Designing a minibinder against a Funneliformis protein

Our target is 220_t:CDS:1, a protein from the fungus Funneliformis, and the sequence we use may be just one domain of it. The binding site is mostly helical and rich in arginine.

Here is the target: MNRQRNNRAANNQNRRDRVVERDNLVANINRARIFPPYVQNPNRILSLLRRNSRRPKRKYHGYDLIYVITKEEARIHNHVTDDIIVRNVANVLWRESTRGQKEQYISLARDVNYLI

And here is the starting binder, 77 residues with three helices: SKEDVEEVVDKQEDLLDDMENTLLDADEARATRRQIKKEIKKAGLEKNPEVKALLAEVNAAVKAYAREFYDGDDDDE

The predicted pose of the binder on its target:
Amino acid sequence: MNRQRNNRAANNQNRRDRVVERDNLVANINRARIFPPYVQNPNRILSLLRRNSRRPKRKYHGYDLIYVITKEEARIHNHVTDDIIVRNVANVLWRESTRGQKEQYISLARDVNYLI
Amino acid sequence: SKEDVEEVVDKQEDLLDDMENTLLDADEARATRRQIKKEIKKAGLEKNPEVKALLAEVNAAVKAYAREFYDGDDDDE
């Protein structure tokens, strides 16, 4: 019980540390390159998706696209490649985005899905 | 056991907290819920009132969370 409780406190501290790291990247990432996505060509986006996927999907969603765009932006301009951090940043950007911002990605995902 | 109940309750609460803090995506939330359901079954706690009530909350929260990311569309392929 005491050992399990101590492991839990350490795990909670790790979660708080990751939230701080995520929020720092959210604050620093260039949103002008996310909304609208700086890559607009569906073939280029499909290449990014396949390079970053463990297996091909039958359907991509707008979130899948913001994830790979965020991942490339974080790698190139913020020098962050930790997938846990980057994925959580993409999650925050998606949840905070307006309906119009989401539609930028949802519409593009439809174009990508016609190619597969 | 009391320890088994405490552990599955803690895991359910952790999942709810992770979604609230946006620490995972919808696929990860669904996968975590699946693992929690397996652990509840292994412990024989499916009928425990506290575990059952919290699982209902988790199911509703995961469904709503997935709707935010996939526009209500389930990818079951």

Every structure and every effect on binding that we discuss is a computational prediction, not an experimental measurement.

At the start, the binder's first helix presents D10, D14 and D18 to target R8 and R15. The following loop lays T22 against target N91, V92 and R95, and E28 in the second helix pairs with target R87. The third helix and the tail reach target K59, H61, Y63, W94 and R95. A script chooses the mutations, and we compare each variant with the best so far, which we call the working design.

Variant 1. With Y65V, the modelled complex seems just as tightly bound. In the binder's third helix, Y65 rests against target R95, which the shorter valine hardly reaches. Binder E68 now packs against that arginine, perhaps compensating. The starting binder remains our working design.

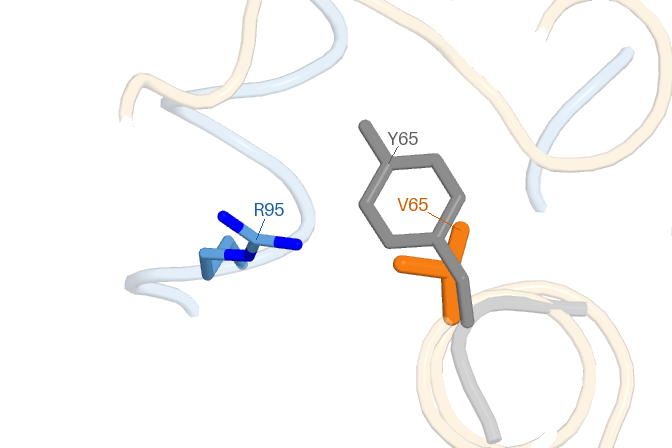
Y65V beside target R95, with the old side chain in gray, the new one in orange and target residues in blue. The close-ups each come from a single predicted structure, whose polar contacts are dashed; the description keeps to bonds found in a majority of the models.

Variant 2. Given E7S + D73E, the binder is predicted to bind the target far more readily. Position 7, in the first helix, has no steady contact either way. In the tail, D73 forms a salt bridge with target K59 and a hydrogen bond with H61. Glutamate, one carbon longer, instead packs against target H61 and I106 and hydrogen-bonds to the backbone of G62. Binder F69 also gains a backbone hydrogen bond to target W94. The extra reach plausibly seats the tail better, though we cannot separate the two mutations. Both enter the working design.

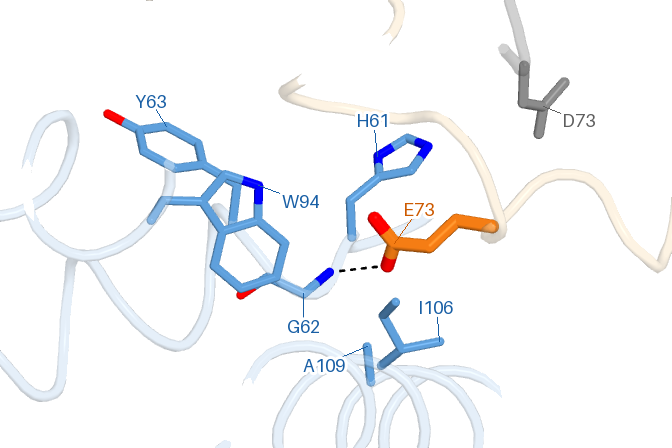
D73E near target H61, G62 and I106, with the old binder laid onto the new pose.

Variant 3. For E3L + E68R + E73S, the computed verdict on binding is much worse. The model cannot place this binder reliably, so we reason from the old contacts. Binder E3 only grazes target Q4, but E68 forms a salt bridge with target R95, and an arginine there would set like charges together. Serine at 73 is probably too short to reach target I106. Either could matter, and we keep none of the three.

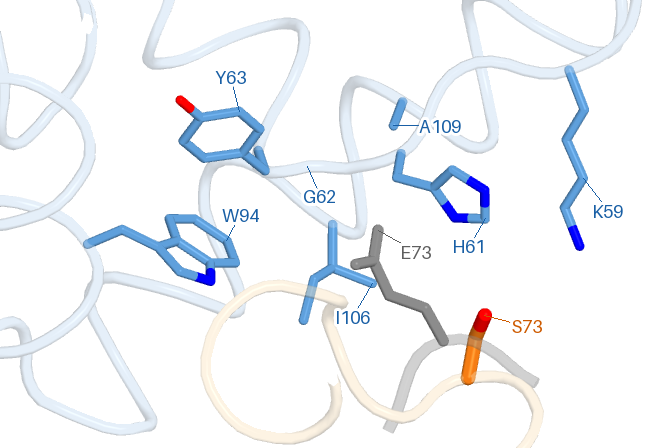
E73S with target residues including K59, H61, G62 and I106.

Variant 4. The G72A variant is predicted to underperform the working design by a wide margin. In the binder's tail, G72 scarcely meets target R99, while A72 makes a backbone hydrogen bond to it, so the contacts do not explain the loss. Glycine can adopt backbone angles that are awkward for other residues, and the tail may need that freedom. We keep the glycine.

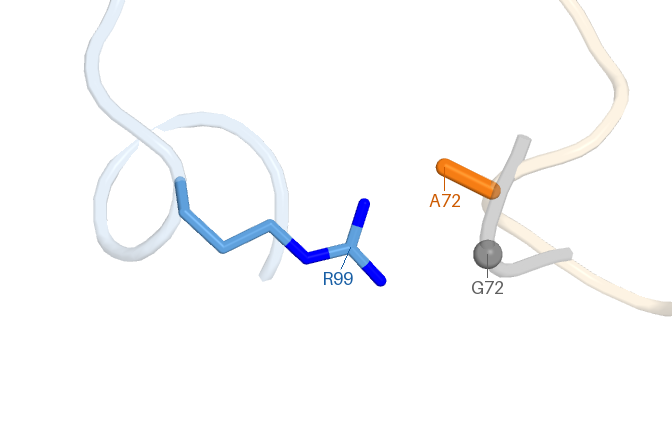
G72A beside target R99.

Variant 5. With E77R, the complex seems about as tightly bound in the model. This is the binder's last residue, and neither side chain holds a steady contact, which may be why the charge reversal is tolerated. The salt bridge from binder E28 to target R87 drops out without evident cost. The working design stays as it is.

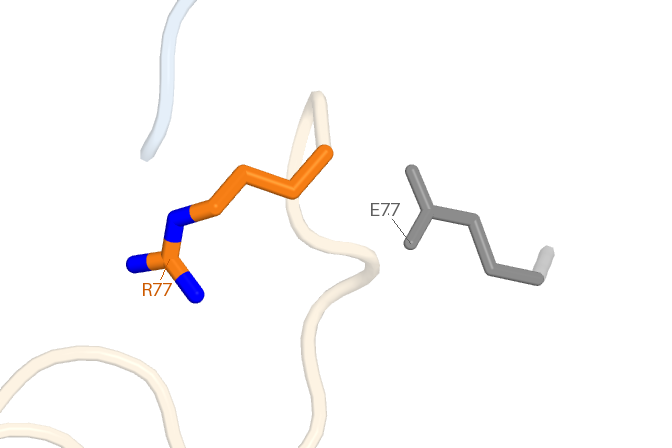
E77R, with the old binder laid onto the new pose and no target residue close enough to draw.

Variant 6. Carrying T22V + A43L + E73D, the binder is expected to bind less readily. Valine at 22 still packs against target N91 and R95, but loses threonine's contact with V92 and its hydrogen bonds to target R22 and R95. Position 43, in the second helix, stays off the interface. D73 returns to target K59, giving up H61, G62 and I106, and binder Y65 and F69 lose their packing on target R95. With losses at both the loop and the tail, we cannot blame one mutation, and we drop all three.

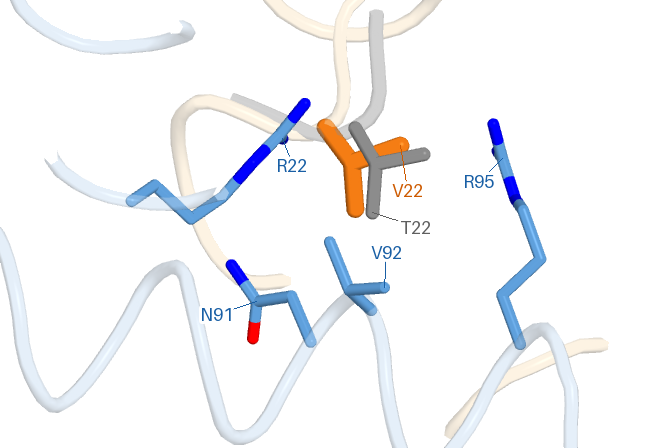
T22V among target R22, N91, V92 and R95.

Variant 7. For D18S + T22V, the predicted verdict is a sharp worsening. No dependable bound arrangement emerges. Serine lacks the charge behind the salt bridge from binder D18 to target R15, and valine again removes the hydroxyl at 22. Weakening neighboring attachment points together may be too much. Neither mutation goes forward.

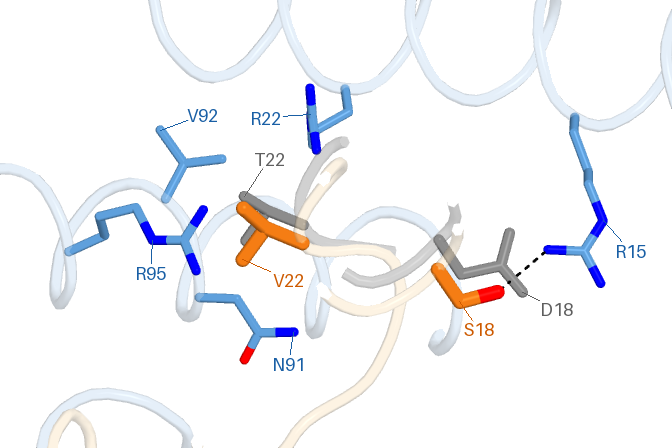
D18S + T22V with target R15, R22, N91, V92 and R95.

Variant 8. In the calculation, E28D + E68I underperforms the working design. Binder E28 forms salt bridges with target R54 and R87, and the shorter aspartate only brushes them. Isoleucine at 68 packs against target R95 and makes a backbone hydrogen bond to W94, but cannot replace glutamate's salt bridge to R95. Both length and charge may count on this basic surface. We retain both glutamates.

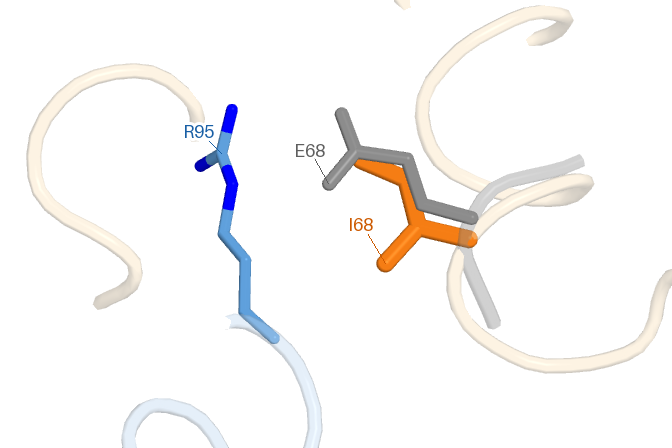
E68I beside target R95.

Variant 9. With E20K + T22G + E73D, the complex is predicted to be far more loosely bound. Its geometry is too uncertain for us to read new contacts. Lysine at 20 puts a positive charge near target R95, which E20 only skims. Glycine at 22 removes the side chain lying on target N91, V92 and R95, and position 73 is shortened again. Any of these could contribute, and all are set aside.

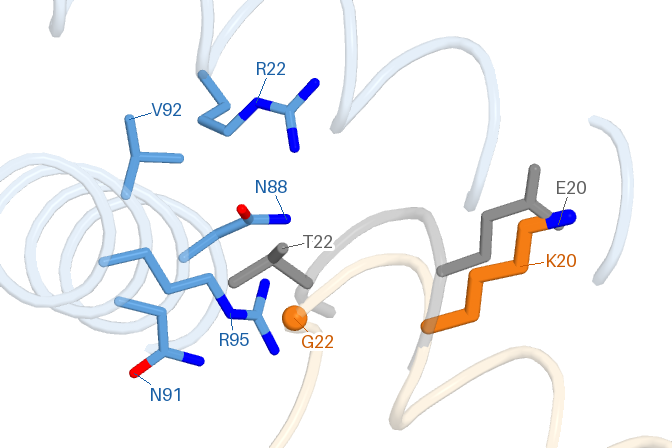
E20K + T22G with target R22, N88, N91, V92 and R95.

Variant 10. Given T22K + E28Q, the modelled binder engages the target much less readily. Here too its placement is unreliable. Lysine at 22 would bring positive charge between target R22 and R95, while glutamine at 28 removes the charge that pairs with target R54 and R87. Poorer charge matching is a reasonable guess. The working design is unchanged.

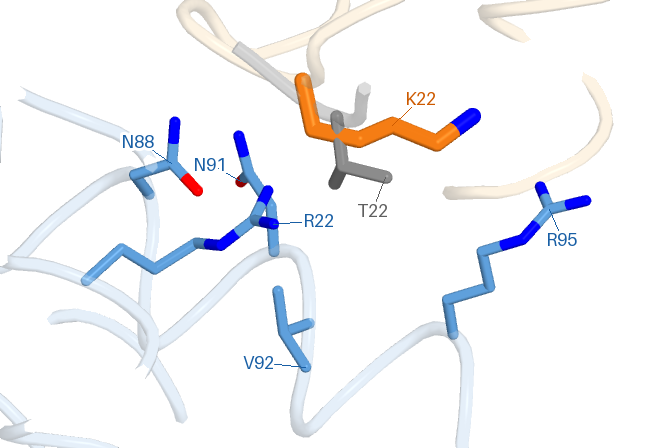
T22K among target R22, N88, N91, V92 and R95.

Variant 11. For Y65F, the computed verdict is that binding worsens. Only a hydroxyl is removed, and both rings pack against target R95, so the contacts offer no explanation. Nor can we call the hydroxyl essential, since valine was tolerated here in the starting binder. Y65 stays.

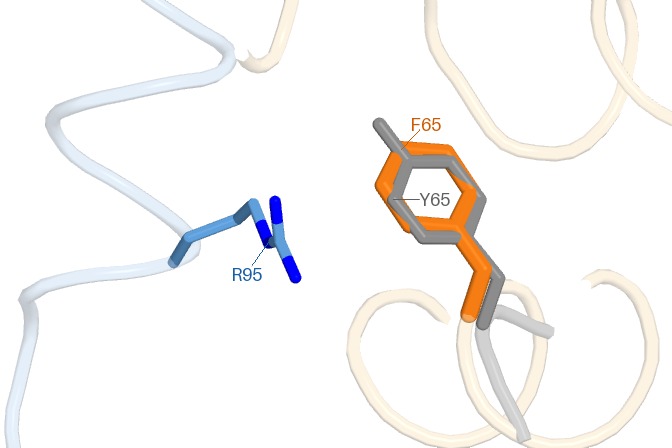
Y65F beside target R95.

Variant 12. The D14E + E73Y variant is predicted to fall far below the working design. We get no trustworthy model of the complex. Binder D14 forms salt bridges with target R8 and R15, and glutamate keeps the charge but may misplace it. Tyrosine at 73 is uncharged and may be too bulky for the space by target H61, G62 and I106. We take neither.

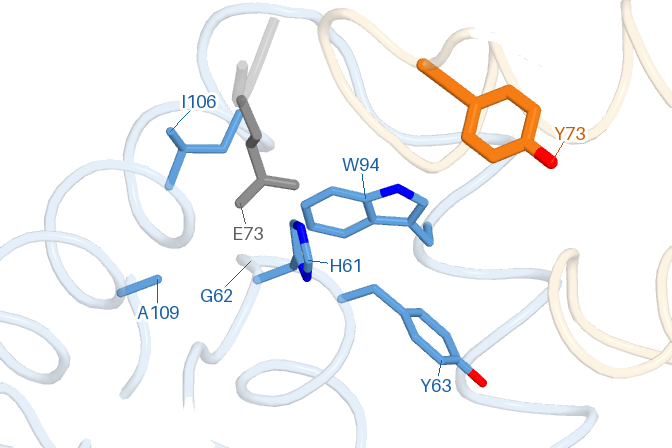
E73Y near target H61, G62 and I106, with the variant laid onto the earlier design's pose.

Variant 13. With D18E + N21H, the modelled complex seems more loosely bound. At the end of the binder's first helix, histidine preserves the backbone hydrogen bond from position 21 to target R22. But E18 loses aspartate's salt bridge to target R15 and finds no steady partner, and binder E13 loses its bridge to target R8. This suggests that an acid's position matters as well as its charge, although the histidine may share the blame. Both are left behind.

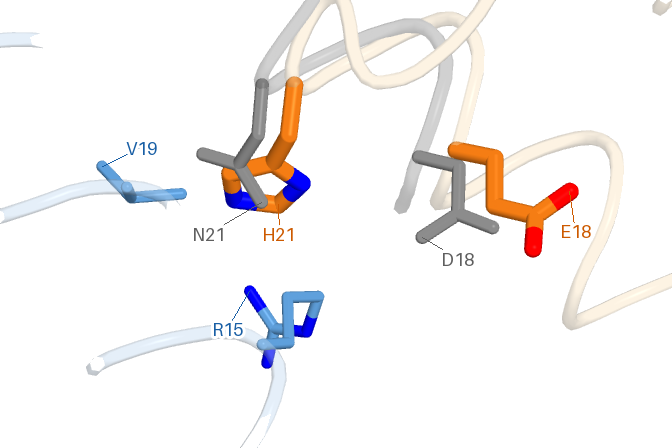
D18E + N21H near target R15 and V19.

Variant 14. Carrying T22L, the binder is predicted to bind more readily. Like threonine, leucine packs against target N91, V92 and R95. It gives up the hydrogen bonds to target R22 and R95 and makes a backbone hydrogen bond to N91. Binder M19 and Y65 also lose contacts with target R95, yet this single mutation comes out ahead. Leucine may cover target V92 and the hydrocarbon stretch of R95 more fully than threonine or valine can, without lysine's charge. L22 joins the working design.

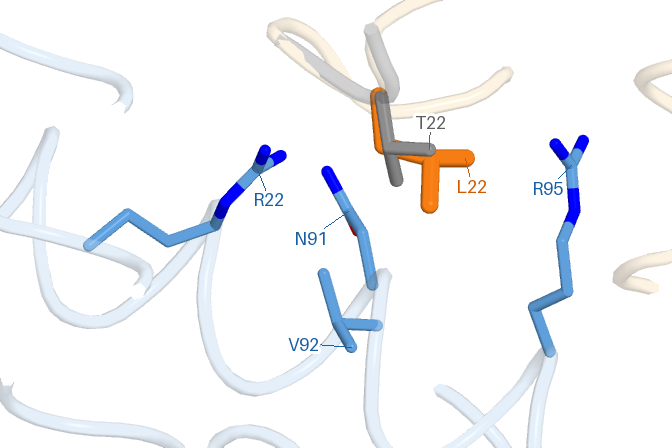
T22L among target R22, N91, V92 and R95.

Variant 15. For D10N + D17L + N21F, the computed verdict is improved binding. All three lie in the binder's first helix. N10 still packs against target R8, with a backbone hydrogen bond replacing the salt bridge. D17 has no steady contact, whereas L17 lies against target R15. F21 keeps the backbone hydrogen bond to target R22 and adds packing on target R15 and V19. Nearby, binder D18 gains a salt bridge to target R18. The added nonpolar contact probably helps, since arginine offers a hydrocarbon stem as well as a charged tip, but the credit belongs to the set. We carry all three forward.

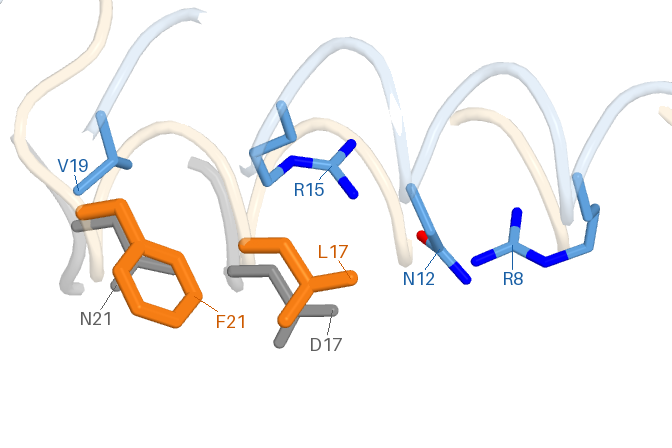
D17L + N21F with target R8, N12, R15 and V19.

Variant 16. The D25S + A26P variant's predicted binding roughly parallels the working design. In the binder's loop, D25 packs against target Y63 and R87, and serine keeps only Y63. Proline, at the start of the second helix where it is often tolerated, makes a glancing contact with target Y63 that alanine lacks. The small changes may offset each other, and we adopt neither.

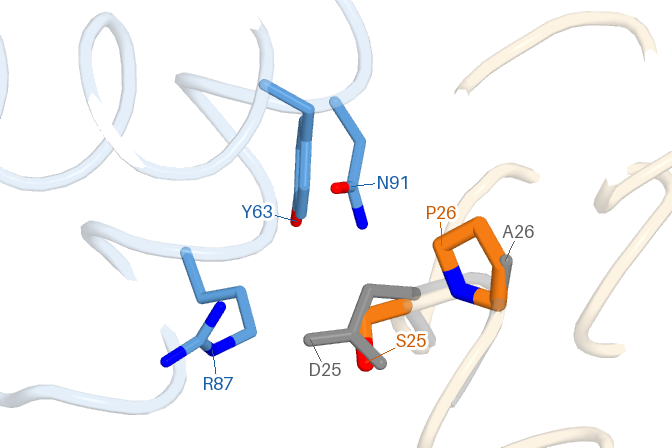
D25S + A26P near target Y63, R87 and N91.

The best design overall is variant 15, carrying E7S + D10N + D17L + N21F + T22L + D73E. It is predicted to bind far better than the starting binder, and its interface is modelled with confidence.

Here is its sequence: SKEDVESVVNKQEDLLLDMEFLLLDADEARATRRQIKKEIKKAGLEKNPEVKALLAEVNAAVKAYAREFYDGEDDDE

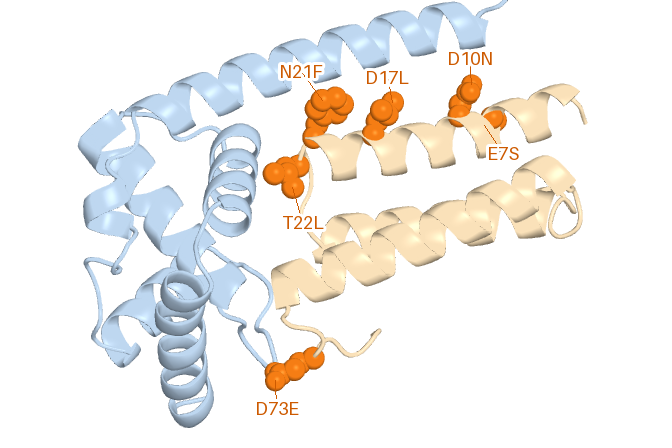
The whole final complex, with the target in pale blue, the binder in pale orange and side chains that differ from the start as orange spheres.

So what does this target want? The predictions favor nonpolar side chains surrounded by well-placed acids. The clearest single result is leucine at binder position 22, against target N91, V92 and R95. As part of a set, leucine at 17 and phenylalanine at 21 are favored over the patch formed by target R15 and V19. Binder F69 and Y70 pack around target H61, Y63 and W94, though neither was tested by mutation.

For the acids, the predictions favor aspartate at binder 14 and 18, facing target R8, R15 and R18, and glutamate at 28 and 68, facing target R87 and R95. They also favor glutamate at 73, although in the final model it pairs with target K59, so its exact contacts are less certain. These preferences all come from combined mutations, while single mutations support keeping binder G72 and Y65 rather than A72 and F65.

What the predictions suggest avoiding is positive charge near target R95, a very small side chain at binder 22, and resizing or neutralizing those paired acids.